# Minibinder design against a Bacteroidota nucleotidyltransferase domain-containing protein

Target sequence: MLTKNEIINQLKKEKKFLRENFYVTEIGLFGSFVQENADENSDIDLLVEIVAPLEIYKKTKEDLKCYLEKLFERSIDLANPNSLKPHYKTKILKQAEYA

Starting binder: GIEYTVYQEVKGKTVPFIIKDDDPNKPTYEDAVDDMYIFFYKNGFTNEEATKLIKKIMAKVDELVQ

Predicted starting complex, target first:
Amino acid sequence: MLTKNEIINQLKKEKKFLRENFYVTEIGLFGSFVQENADENSDIDLLVEIVAPLEIYKKTKEDLKCYLEKLFERSIDLANPNSLKPHYKTKILKQAEYA
Amino acid sequence: GIEYTVYQEVKGKTVPFIIKDDDPNKPTYEDAVDDMYIFFYKNGFTNEEATKLIKKIMAKVDELVQ
Repeated sequence: MLTKNEIINQLKKEKKFLRENFYVTEIGLFGSFVQENADENSDIDLLVEIVAPLEIYKKTKEDLKCYLEKLFERSIDLANPNSLKPHYKTKILKQAEYA
Repeated sequence: GIEYTVYQEVKGKTVPFIIKDDDPNKPTYEDAVDDMYIFFYKNGFTNEEATKLIKKIMAKVDELVQ
């Protein structure tokens, strides 16, 4: 089964590619994989900062999601850190592991 | 669900932003933030300018929630 360390290590290898092709400036893992209680049905939850021209921001985010789903063969949830609800914010940011 | 209304100065005008919290199990206001990026695109902002304003807007939402 896919593990926390495998996800983080692969993201580290991809980081330059993600920046150059999807305008990703920061990418971190949170949720069940970072807590090491994921199962075969768990989504990969990622905090992403995308600094793309606004004209293509939505398409860039969609393309990034598809790329990562293909790479990890599993559903990906992308979250903008600025959208985190207060109840979850401290916990998620504290647990997050950035590539 | 719950709605938060916050006001932000945008190009010298006070603009209301409505953030809905319709799913308590969802840890983000992702749809609202995406809508804000679209709003700022249509109003001629760059990503950097929009992000700065969105941070201010979401900080005001955080104050209402606490």

All structures and binding outcomes here come from computation, and none was measured in an experiment.

## Round 1

Glu30→Asn/Asn47→Leu/Leu64→Gln ranked lower than the starting binder, which remained the working design. In binder helix 1, Glu30 had formed a salt bridge with target Lys61 and hydrogen-bonded to target Ser83. The shorter, neutral Asn30 gave up both, though it hydrogen-bonded to the target's Lys61 and its Leu78 and Asn80 backbone. In helix 2, Leu47 could not reproduce Asn47's hydrogen bond to the target Ala52 backbone. Position 64 made no lasting contact, so the polar losses seemed the likelier cause.

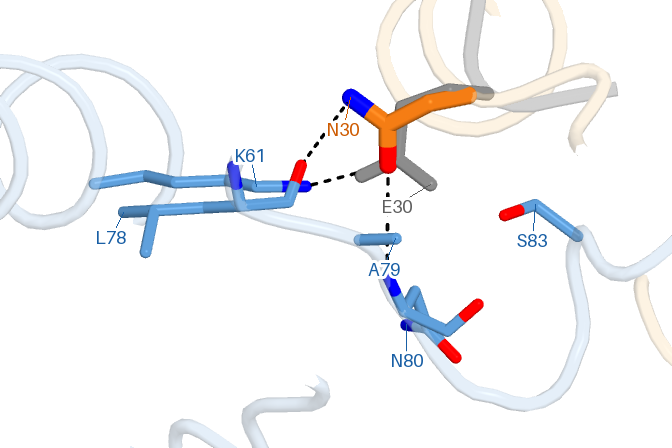
Glu30→Asn beside target Lys61, Asn80 and Ser83, with the old side chain gray, the new one orange and target residues blue. Here and below, any dashes link polar atoms that lie close in one sampled model; the text goes by what most predictions agree on, which may be fewer bonds.

## Round 2

Lys13→Glu/Ile38→Leu/Leu53→Phe ranked higher and became the working design. These positions, in binder strand 2, helix 1 and helix 2, had no persistent target contact before or after. Binder Asn47 gained a hydrogen bond to the target Ile50 backbone, suggesting an indirect benefit that could not be traced to one mutation.

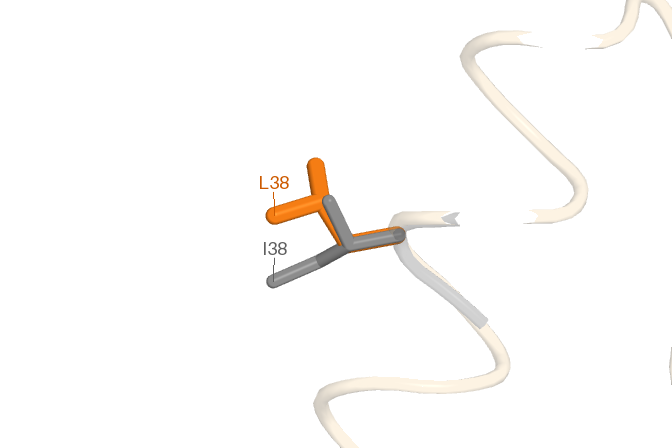
Ile38→Leu, with no target residue near enough to draw.

## Round 3

Asp34→His/Tyr37→Leu/Gln66→Phe was far inferior by the score and was dropped. The complex could not be placed reliably, leaving only the old contacts to interpret. In binder helix 1, Asp34 had paired with target Lys61, and Tyr37 had rested against target Leu54 and Tyr57. Losing the charge and the broad ring together may have unseated the helix. Terminal Gln66 had only grazed target Pro86.

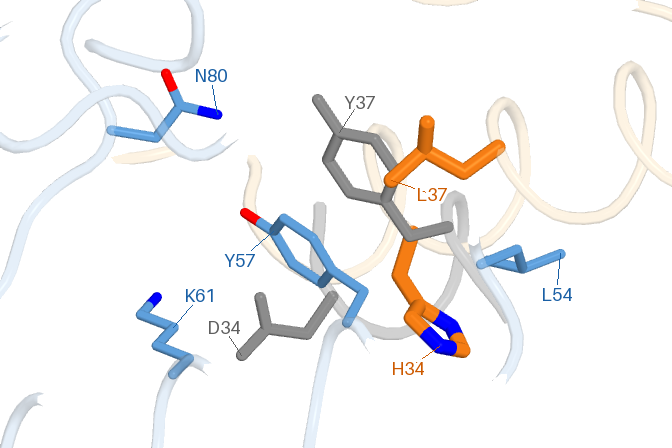
Tyr37→Leu and Asp34→His near target Leu54, Tyr57 and Lys61.

## Round 4

With Lys52→Glu/Leu64→Gln, the ranking was essentially unchanged, and the working design stayed as it was. Neither helix 2 position engaged the target consistently with either side chain. This tolerance also pointed away from Leu64→Gln as the problem in round 1.

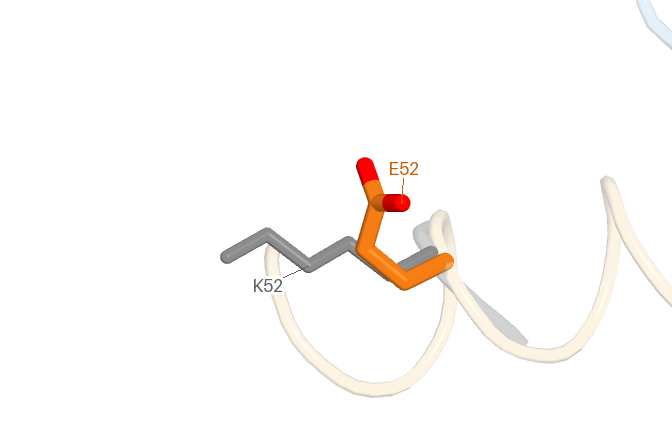
Lys52→Glu, with no target residue within drawing range.

## Round 5

Asp35→Lys/Leu38→Glu proved superior by the score, and both helix 1 mutations were carried forward. Position 35 stayed clear of the target, while Glu38 came into faint contact with target Lys58. An acid near that lysine may have improved the charge match, but no salt bridge appeared, and neither mutation was tested alone.

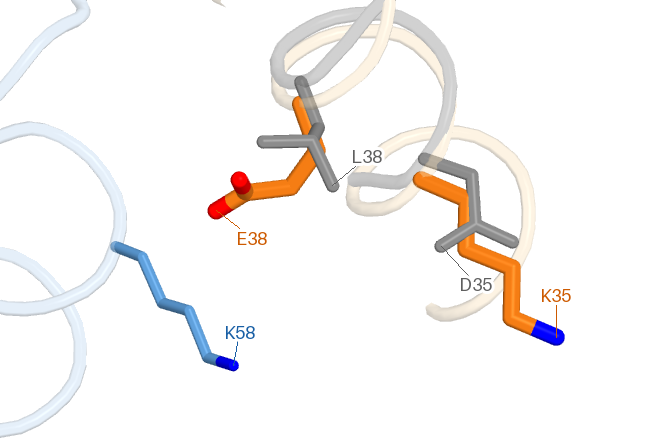
Leu38→Glu and Asp35→Lys with target Lys58.

## Round 6

Glu30→Leu/Asn47→Met/Lys55→Phe ranked below the working design and was set aside. Binder Leu30 merely brushed target Ser83, abandoning the salt bridge and hydrogen bonds of glutamate. Met47 lay against target Ala52, Leu54 and Tyr57 but lost the bond to the Ala52 backbone. In helix 2, Phe55 scarcely reached target Asn82, against which Lys55 had packed. Hydrophobic side chains appeared to suit these polar partners poorly, despite a new hydrogen bond from binder Asp34 to target Tyr57.

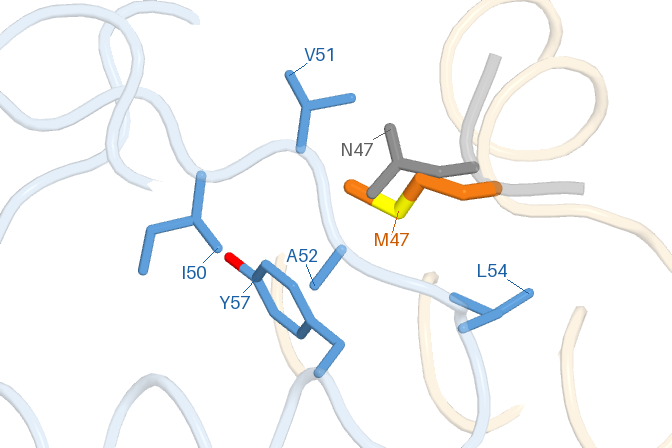
Asn47→Met among target Ile50, Val51, Ala52, Leu54 and Tyr57.

## Round 7

Phe45→Ile/Thr46→Leu/Thr51→His ranked much lower and was discarded. No dependable binding arrangement was predicted. Binder loop residues Phe45 and Thr46 had only skimmed target Leu54, as had helix 2 residue Thr51 with target Asn82. Such light contacts did not explain the result, although the mutations may have reshaped the turn that positions Asn47.

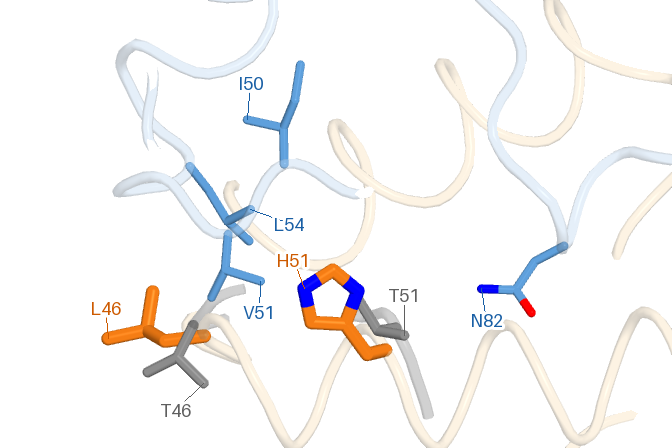
Thr51→His and Thr46→Leu near target Ile50, Val51, Leu54 and Asn82.

## Round 8

By the score, Pro27→Tyr/Lys55→His was greatly inferior, so neither mutation was kept. In the binder loop before helix 1, Tyr27 preserved proline's backbone bond with target Lys85 and its packing on target Tyr88 and Ile92. It also reached target Phe30 and hydrogen-bonded to target Asp45. His55 replaced packing on target Asn82 with a hydrogen bond. However, binder Glu30 stopped packing on target Asn80. Proline restricts backbone motion, and that restraint may have been worth more than the added contacts.

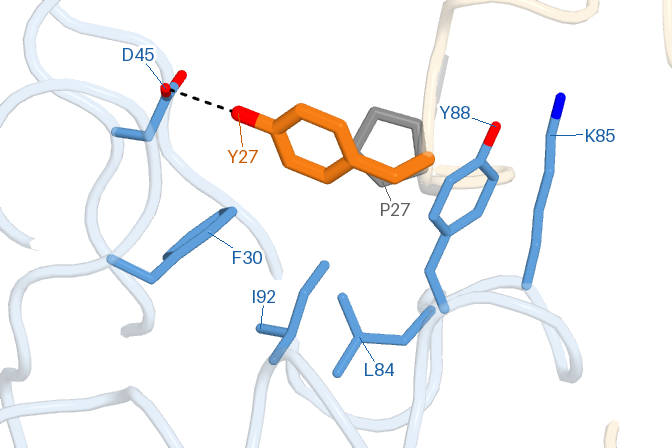
Pro27→Tyr with target Phe30, Asp45, Lys85, Tyr88 and Ile92.

## Round 9

Lys26→Asn/Phe40→Leu ranked far lower, leaving the working design in place. Binder loop residue 26 retained its backbone hydrogen bond to target Lys85, and helix 1 residue 40 still just grazed target Leu54. Elsewhere, binder Asp62 lost its salt bridge with target Lys89. The contacts offered little explanation for so large a drop.

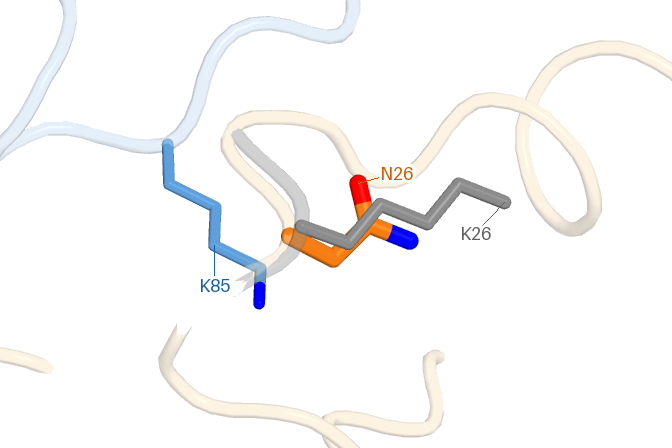
Lys26→Asn next to target Lys85.

## Round 10

Tyr41→Gly/Glu48→Ile/Val61→Leu ranked higher, giving a new working design. In binder helix 1, Tyr41 had packed against target Leu54 and Glu55, whereas Gly41 hardly met Leu54. Positions 48 and 61 in helix 2 remained without stable target contacts. The bridge from binder Asp62 to target Lys89 vanished here too, so it was apparently dispensable. Removing the bulky ring may have eased the fit, but the contacts did not account for the gain.

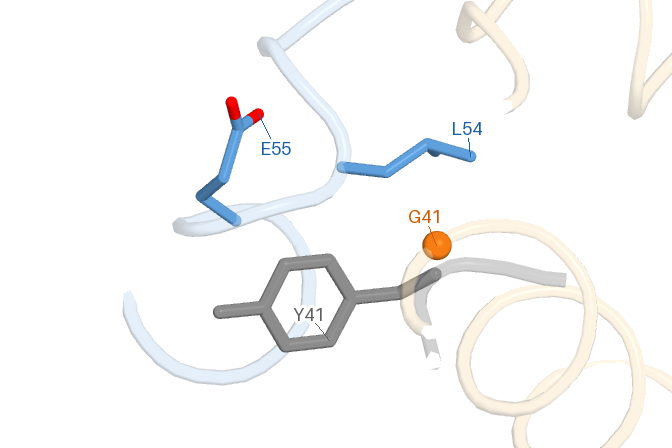
Tyr41→Gly beside target Leu54 and Glu55.

## Round 11

Lys26→Gln/Pro27→Met/Asp34→Gln fell far below the working design in rank and was not adopted. Both binder loop residues kept their backbone bonds to target Lys85, while Met27 exchanged target Ile92 for Phe30 as a packing partner. Neutral Gln34 lost the salt bridge with target Lys61, and binder Glu30 came away from target Ala79 and Asn80. The return of the bridge between binder Asp62 and target Lys89 did not compensate.

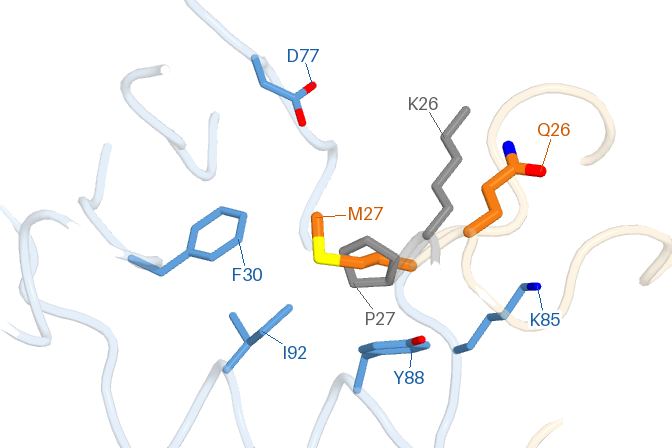
Pro27→Met and Lys26→Gln near target Phe30, Lys85, Tyr88 and Ile92.

## Round 12

Glu30→Asn/Met58→Ser was inferior by the score and went no further. As in round 1, binder Asn30 hydrogen-bonded to target Lys61 and the target Leu78 and Asn80 backbone, but lacked the salt bridge and the bond to target Ser83. In helix 2, Ser58 turned methionine's marginal contact into a hydrogen bond with the target Asn82 backbone. The repeated decline suggested that neutral hydrogen bonds could not replace glutamate's charge and reach.

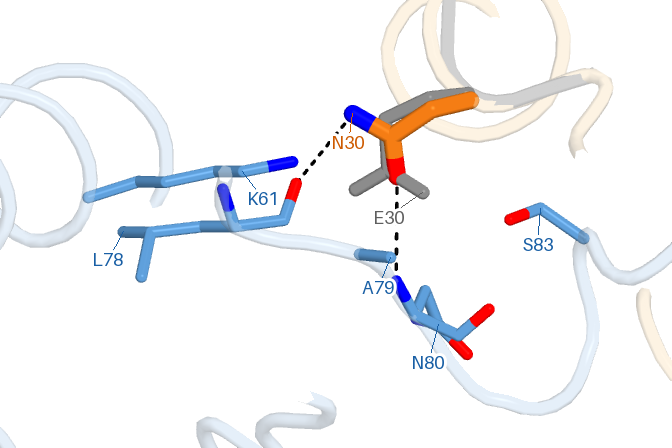
Glu30→Asn with target Lys61, Leu78, Ala79, Asn80 and Ser83.

## Round 13

A lower rank followed Tyr29→Lys/Thr46→Ala, and the pair was dropped. Binder loop residue 29 still bonded backbone to backbone with target Ser83 and packed on target Lys85. Ala46, like threonine, only brushed target Leu54. Binder Pro24 lost its backbone hydrogen bond to target Tyr88. Placing a positive charge against the target's Lys85 may have disturbed the loop.

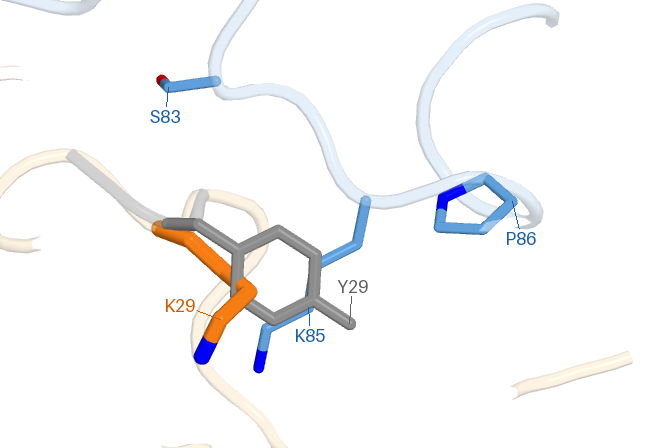
Tyr29→Lys beside target Ser83, Lys85 and Pro86.

## Round 14

Pro27→Val/Asn47→Leu ranked lower, so the working design stood. Binder Val27 reproduced proline's contacts with target Lys85, Tyr88 and Ile92. Leu47 added packing on target Tyr57 but forfeited the hydrogen bonds to the target Ile50 and Ala52 backbone. Those bonds were the visible loss, though a looser loop could also have contributed.

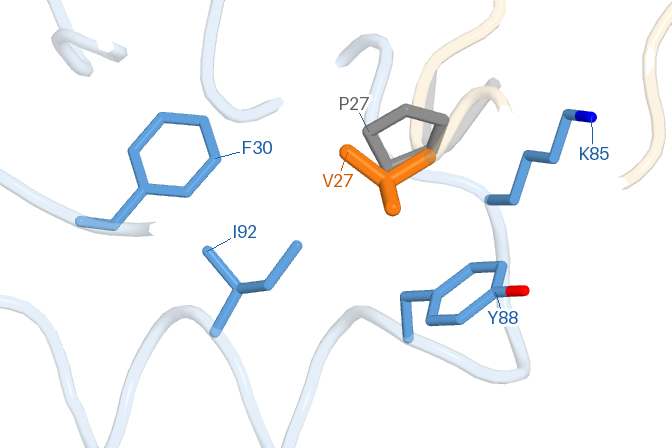
Pro27→Val near target Phe30, Lys85, Tyr88 and Ile92.

## Round 15

Asp21→Trp/Pro27→Val/Asp34→Ala was markedly inferior by the score and was not retained. In binder strand 2, Trp21 packed on target Lys85 in place of a salt bridge. Val27 again matched proline's contacts, while Ala34 lost hold of target Lys61. As in round 11, binder Glu30 withdrew from target Ala79 and Asn80, hinting that Asp34 helped to seat its neighbor. Removing acidic partners from both target lysines was a plausible cause of the large drop.

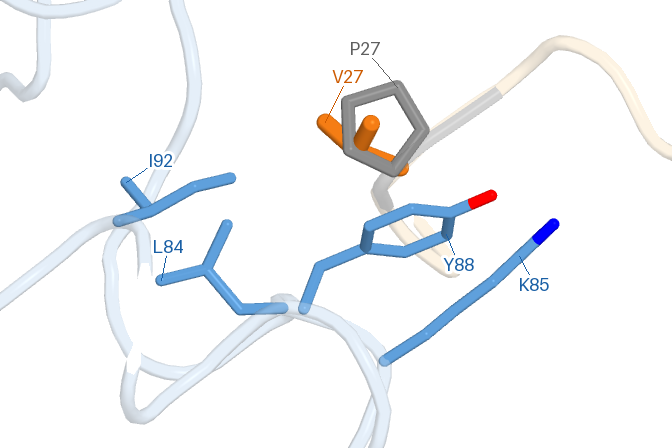
Pro27→Val with target Leu84, Lys85, Tyr88 and Ile92.

## Round 16

Tyr29→Met/Glu30→Phe/Asn47→Val ranked much lower and was rejected. The prediction settled on no trustworthy complex. The mutations removed the binder's aromatic ring beside target Lys85, one acid facing target Lys61, and the amide that bonded to the target Ile50 and Ala52 backbone. Weakening several anchors at once probably proved too much.

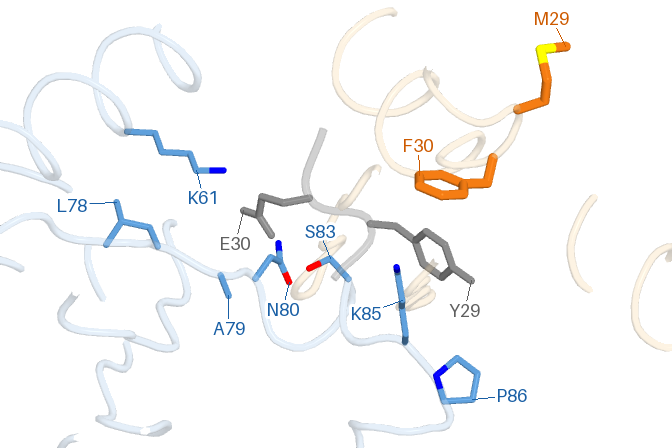
Glu30→Phe and Tyr29→Met laid onto the earlier design's pose, near target Lys61, Asn80, Ser83 and Lys85.

## The final design

The round 10 design was the best overall, ranking far higher than the start with a confidently predicted interface. It carried Lys13→Glu/Asp35→Lys/Ile38→Glu/Tyr41→Gly/Glu48→Ile/Leu53→Phe/Val61→Leu.

Final binder: GIEYTVYQEVKGETVPFIIKDDDPNKPTYEDAVDKMYEFFGKNGFTNIEATKFIKKIMAKLDELVQ

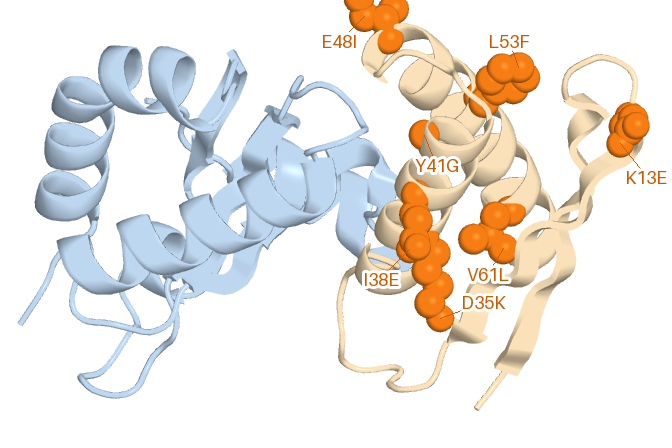
The final complex, with the target pale blue, the binder pale orange and side chains that differ from the start as orange spheres.

## What the predictions favor

The predictions favored acids facing the target's lysines: binder Glu30 and Asp34 at Lys61, and binder Asp21 at Lys85. They also favored a loop whose backbone at binder positions 23, 26 and 27 bonded to target Lys85, with Pro27 against target Tyr88 and Ile92, and Tyr29 lying on Lys85 while bonding to target Ser83.

At the target's Ile50–Tyr57 stretch, the preferred binder combined the Tyr37 ring for packing with the Asn47 amide for backbone hydrogen bonds. Binder Val33, Lys55 and Asp62 added packing on target Ser83, Asn82 and Pro86, respectively.

Mutations were always tested in groups, so these preferences remain inferences. The predictions argued against neutralizing the three anchoring acids, replacing Pro27, or making position 47 hydrophobic, even when new contacts appeared. They favored keeping those anchors and varying the positions around and behind them, where the gains arose.